Mutating a minibinder against an alkyl sulfatase C-terminal domain-containing protein

The target is an alkyl sulfatase C-terminal domain-containing protein from Actinomycetes.

Target sequence: MPADLLFDFAAVHINGKAAEGVDLRINLNFVAPGSQSGEPWHMWVRHGVLNARPGQADDAQLTVTGPKAALVALLLDPGHAAETIAKHSLPTDGDVSVLEILAGVTDTFDPQFNIVIP

Starting binder sequence: SSELYKEAMDLFERTRKVLRRKREEFAEEEEEDEEKEKSKEEYKEIQKYYAVLLFVYYFNLYGLDEEELEEAIKRMEEILEAL

The structures and binding effects described here may be plausible, but all are computed and none is measured.

The first step, F59W in the binder's second helix, is predicted to leave binding about the same. Neither phenylalanine nor tryptophan keeps a steady hold on the target. The binder shifts position, with its Y50 gaining a hydrogen bond to target D8 and its R16 no longer resting against that residue, among other changes. The starting design remains the reference, the best design so far, on which each new mutation is made and judged.

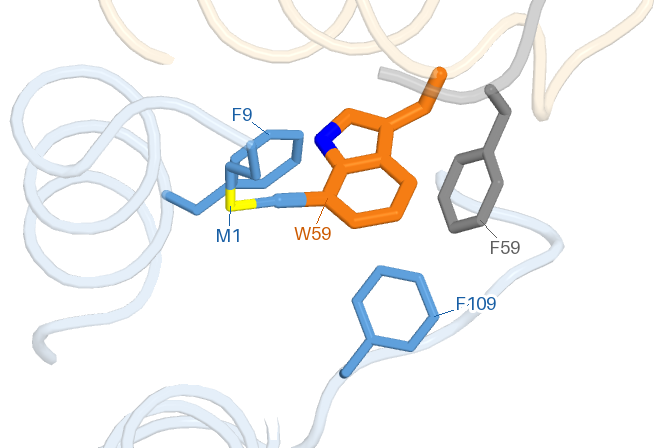
F59W is shown with the old side chain in gray, the new one in orange and target M1, F9 and F109 in blue. Throughout, dashed lines are the polar contacts of just the one model drawn; the text counts only contacts that most of the models share.

A51R, in the same helix, is predicted to improve binding. The alanine only grazes target V12 and F113. Arginine lies against target V12 and H13, donates a hydrogen bond to the V12 backbone and forms a salt bridge with target D107. Its long stem and positive tip appear well matched to a site where a nonpolar surface leads to an acidic group. This design becomes the reference.

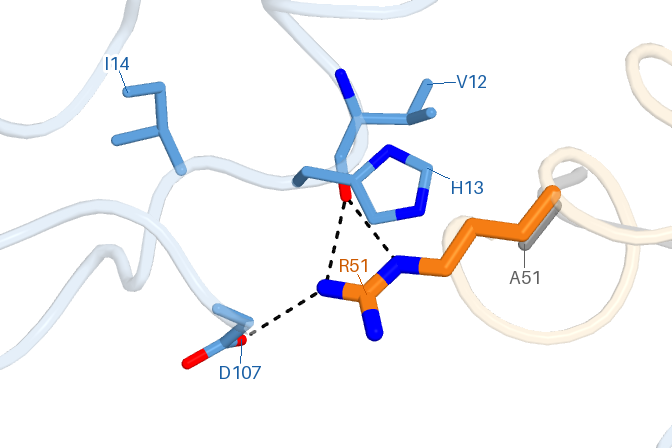
A51R is shown with target V12, H13, I14 and D107.

With V52I, one position along, predicted binding is essentially unchanged. Valine sits against target F113, N114 and I115, and isoleucine keeps the contacts with F113 and I115. Both side chains are branched and nonpolar, and the extra carbon seems to offer this patch nothing more. V52 stays.

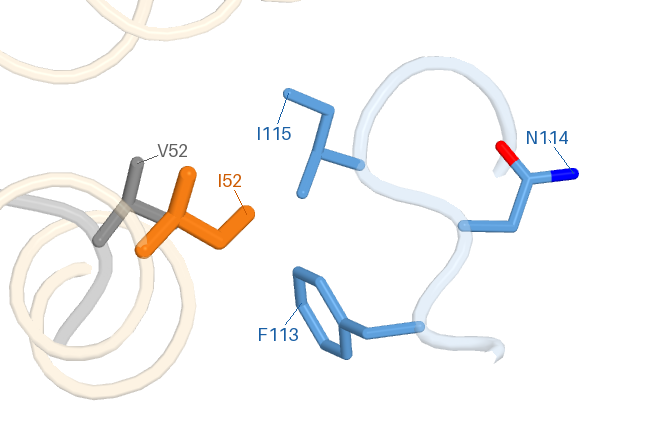
V52I is shown with target F113, N114 and I115.

Y58W, further down the second helix, also makes no clear difference to predicted binding. Either ring rests on target M1, so the larger one finds no new partner. Binder F55 picks up contacts with target F109 and F113 without evident benefit, and the tyrosine is retained.

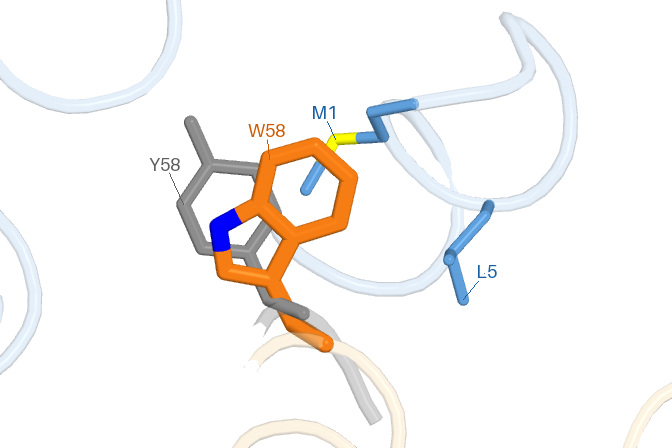
Y58W is shown with target M1 and L5.

A27L, near the end of the first helix, is predicted to impair binding severely. In the reference, the backbone of binder A27 forms hydrogen bonds with target R46 and H47. The leucine variant cannot be placed reliably on the target, so its contacts are unknown. A reasonable inference is that such a close backbone approach leaves no room for a bulky side chain. Alanine is kept.

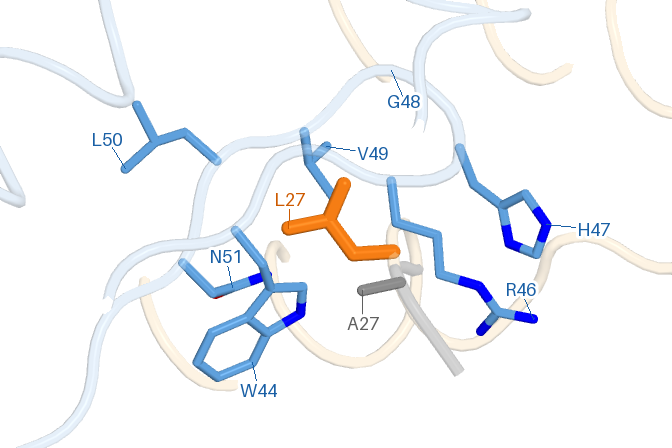
A27L is laid onto the earlier design's pose, with target W44, R46, H47, V49 and N51 among the residues drawn.

In the third helix, E71Q has no appreciable effect on predicted binding. The glutamate just brushes target I115, and glutamine has no lasting contact. Removing a charge at the fringe of the interface seems to matter little, and the reference stands.

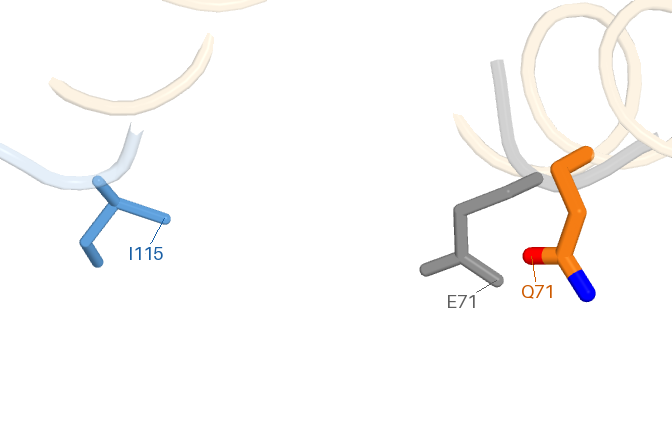
E71Q is shown with target I115.

E29H, in the loop after the first helix, is predicted to be neutral for binding. Both residues form a hydrogen bond to target H47 through their backbone, which may explain why the side chain can change. Binder A27 loses its own bond to target H47 at no apparent cost. The mutation is not carried forward.

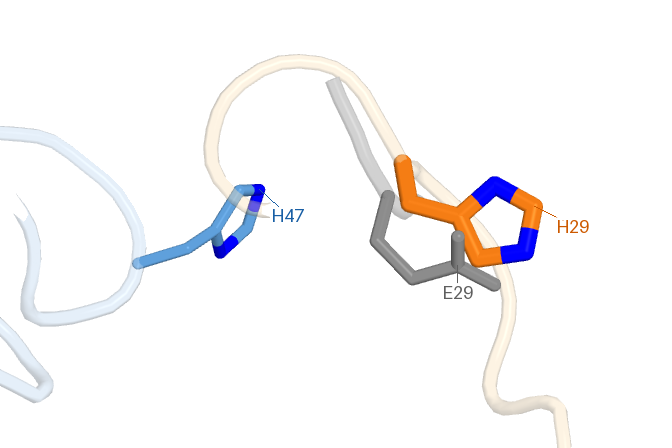
E29H is shown with target H47.

Q47W, in the binder's second helix, is predicted to impair binding. Glutamine lies against target V12 and donates a hydrogen bond to its backbone, while the tryptophan variant yields no trustworthy bound arrangement. A large, rigid ring probably cannot stand in for a slim, flexible amide so near the target's main chain. Q47 remains.

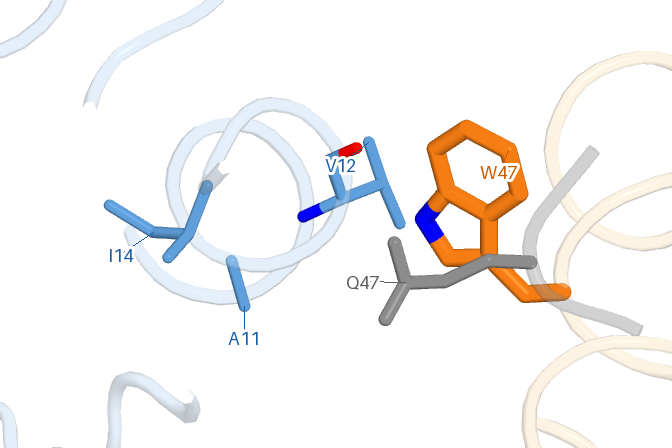
Q47W is shown with target A11, V12 and I14.

One helical turn earlier, K44Y is predicted to improve binding. Lysine touches target G16. Tyrosine preserves that contact and adds a hydrogen bond to the backbone of target G48, while neighboring binder Y43 settles against target V49. Glycines leave their backbone accessible, which plausibly suits a flat ring tipped with a hydroxyl. Although binder L54 and V56 give up some contacts, Y44 joins R51 in the reference.

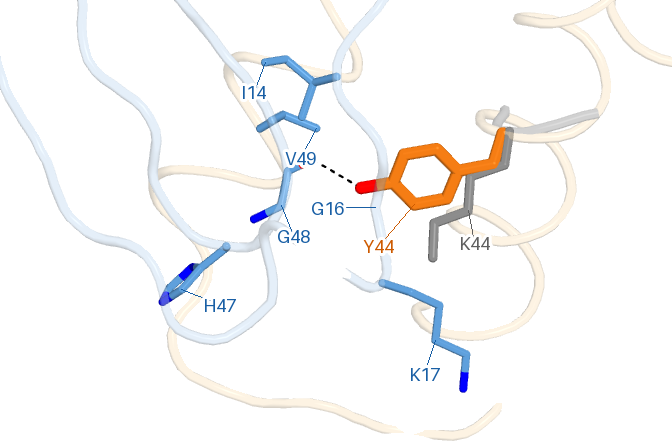
K44Y is shown with target residues including G16, H47, G48 and V49.

G63P, in the loop after the second helix, is predicted to improve binding as well. Neither residue has a persistent contact with the target, so the contacts do not explain the result. Proline restricts the backbone far more than glycine and might steady the loop, but that is conjecture. P63 is carried forward.

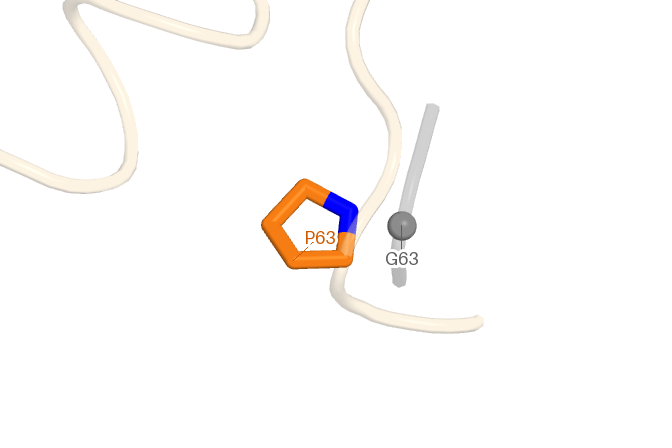
G63P is shown with the old binder laid onto the new pose and no target residue near enough to draw.

The reversion R51A is predicted to impair binding sharply. Alanine still touches target V12, but the hydrogen bond to that residue's backbone, the contact with target H13 and the salt bridge to target D107 all disappear. New contacts from binder R20 and Y58 do not make up the loss. This supports the view that the arginine's reach and polar tip matter, and it stays.

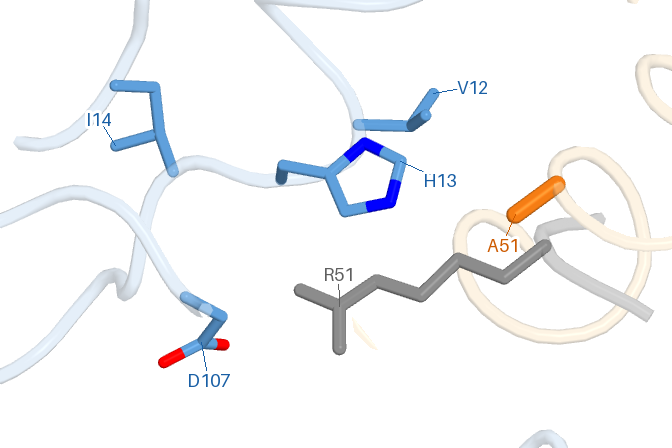
R51A is shown with target V12, H13, I14 and D107.

L54F, in the second helix, leaves predicted binding roughly where it is. Leucine meets target F9, whereas phenylalanine spreads across target L5, D8 and F9. Elsewhere, binder R20 and F59 gain contacts, but binder R16 loses its salt bridge to target D8. These changes may cancel, and the reference keeps leucine at this step.

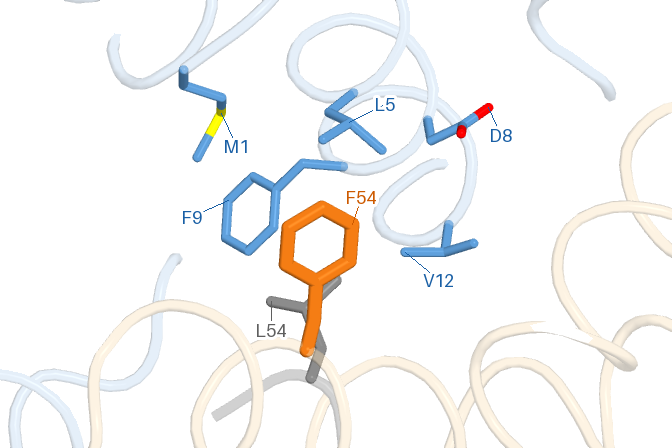
L54F is shown with target M1, L5, D8, F9 and V12.

For E30N, in the loop after the first helix, the prediction is no real change in binding. Glutamate forms a salt bridge with target R46, and the shorter, neutral asparagine finds no stable partner. Charge pairs on loops often contribute little because water competes for them, though new contacts from binder Y58 to target M1 and F9 could also mask a loss. E30 is retained.

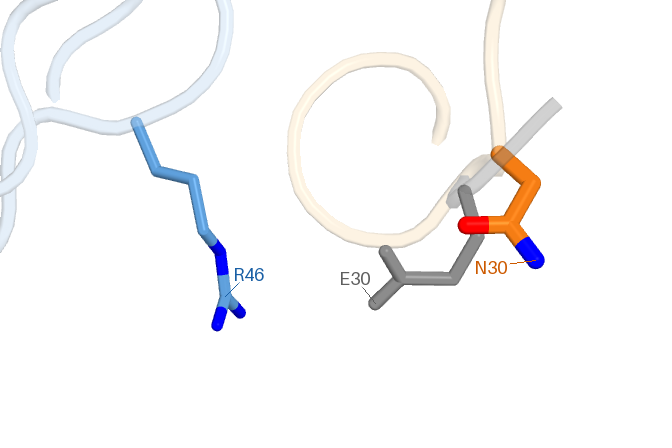
E30N is shown with target R46.

E28A, at the end of the first helix, is predicted neither to improve nor to impair binding. Both residues only skim target R46, so the glutamate has no steady salt bridge to lose. The reference is unchanged.

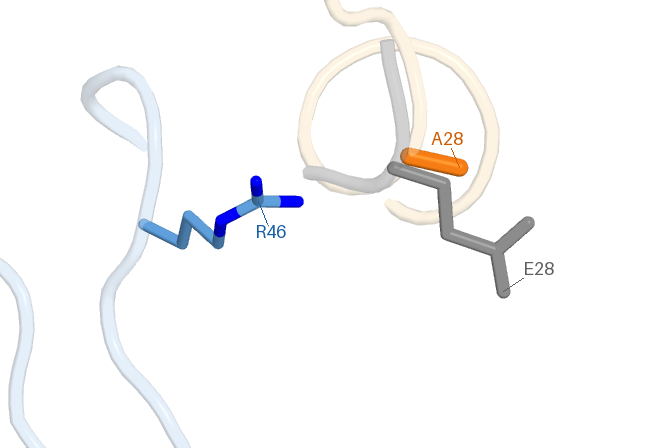
E28A is shown with target R46.

R51D, a charge reversal in the second helix, is predicted to impair binding. Aspartate forms a hydrogen bond with target H13 but loses the arginine's interactions with target V12 and D107. Since neutral alanine suffers a larger predicted loss, repulsion from D107 cannot be the whole explanation. More likely, both short residues lack what arginine supplies, and aspartate's new bond partly compensates. Arginine is kept.

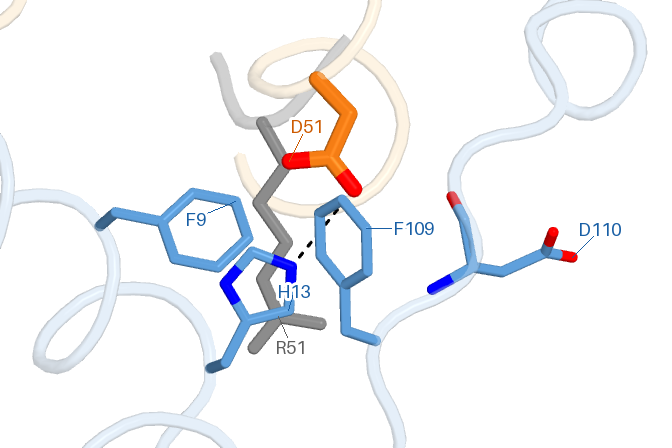
R51D is shown with the old binder laid onto the new pose, alongside target F9, H13, F109 and D110.

The next step combines R16F in the first helix with Y50H and L54I in the second, and is predicted to impair binding. Binder F16 still touches target D8 but cannot form the arginine's salt bridge. Binder H50 scarcely reaches target V12, on which the tyrosine rests, while I54 maintains leucine's contact with target F9. The lost charge pair or the looser fit could be responsible, but no mutation can be singled out. None is adopted.

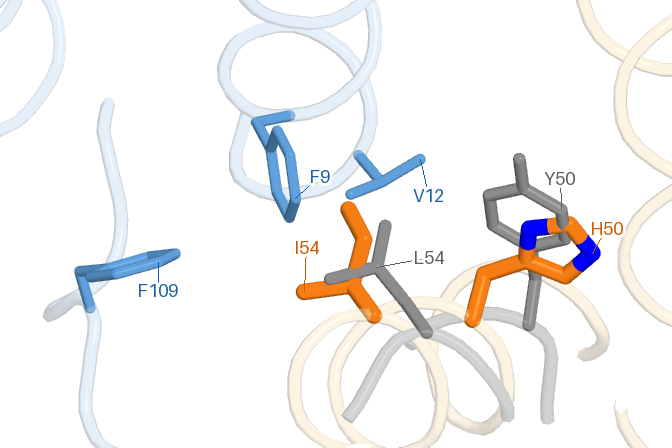
L54I and Y50H are shown with target F9, V12 and F109.

Another step combines E13R in the first helix with L54F and F55I in the second, and is predicted to improve binding. Binder position 13 has no steady target contact before or after. F54 touches target L5 as well as F9, and I55 gives up the old ring's contact with target F109. Meanwhile, binder Y50 comes to lie against target D8 and forms a hydrogen bond with it, while binder Q47 loses its bond to the target V12 backbone. L54F alone is neutral in the predictions, so the gain presumably needs one or both of its companions. All three enter the reference.

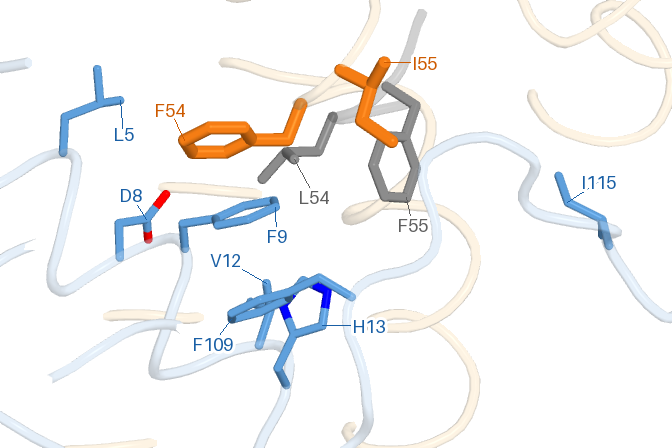
F55I and L54F are shown with target residues including L5, D8, F9 and F109.

Y50K, in the second helix, is predicted to impair binding greatly. Tyrosine lies across target D8 and V12 and forms a hydrogen bond with D8, whereas lysine retains only the V12 contact. A positive charge might seem attractive beside an aspartate, yet the lysine forms no salt bridge. Target D8 already pairs with binder arginines, so a ring with a hydroxyl probably serves better here. Y50 stays.

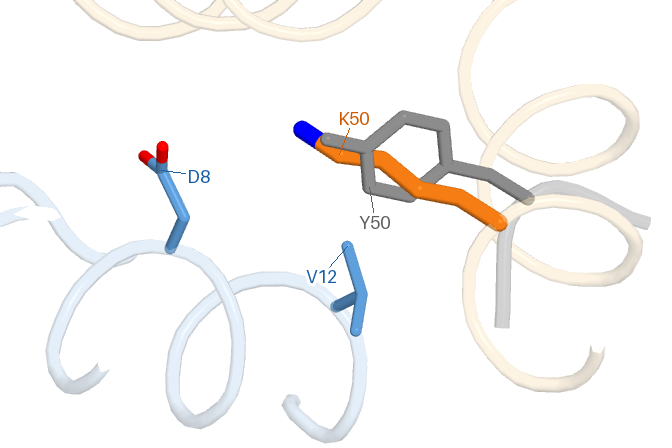
Y50K is shown with target D8 and V12.

The best design overall carries E13R, K44Y, A51R, L54F, F55I and G63P. Together they are predicted to improve binding greatly over the start, and the interface is modelled with confidence.

Final binder sequence: SSELYKEAMDLFRRTRKVLRRKREEFAEEEEEDEEKEKSKEEYYEIQKYYRVLFIVYYFNLYPLDEEELEEAIKRMEEILEAL

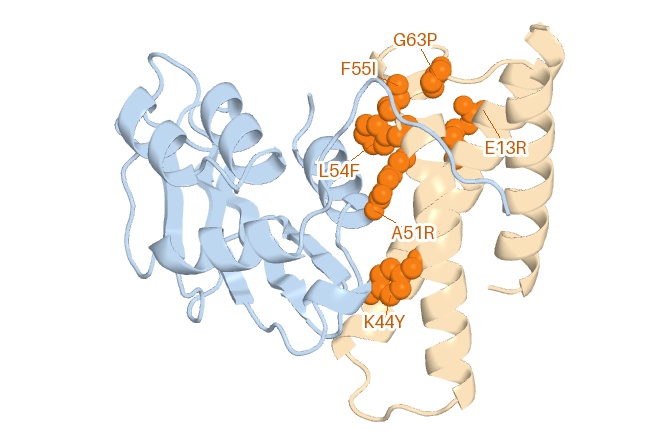
The final complex is shown with the target in pale blue, the binder in pale orange and the side chains that differ from the start as orange spheres.

Against this target, the predictions favor side chains on the binder's second helix that combine nonpolar contact with a well-placed polar group. Position 51 prefers arginine, spanning target V12, H13 and D107. Position 50 prefers tyrosine, lying over target D8 and V12, and so does position 44, linking target G16 and G48. A slender glutamine suits position 47, which in the final model bonds to the backbone of target I14.

Around these, the modelled interface pairs binder R20 and R23 with the acidic patch at target D4 and D8, although neither arginine is tested by mutation. Nonpolar residues at binder position 52 cover target F113 and I115, and those at 54 cover target F9, but enlarging either alone brings no predicted gain. The predictions also favor a small residue at binder position 27, proline at 63, and R13, F54 and I55 as a set. They argue against leucine at 27, tryptophan at 47, lysine at 50, short side chains at 51, and the combination of R16F, Y50H and L54I.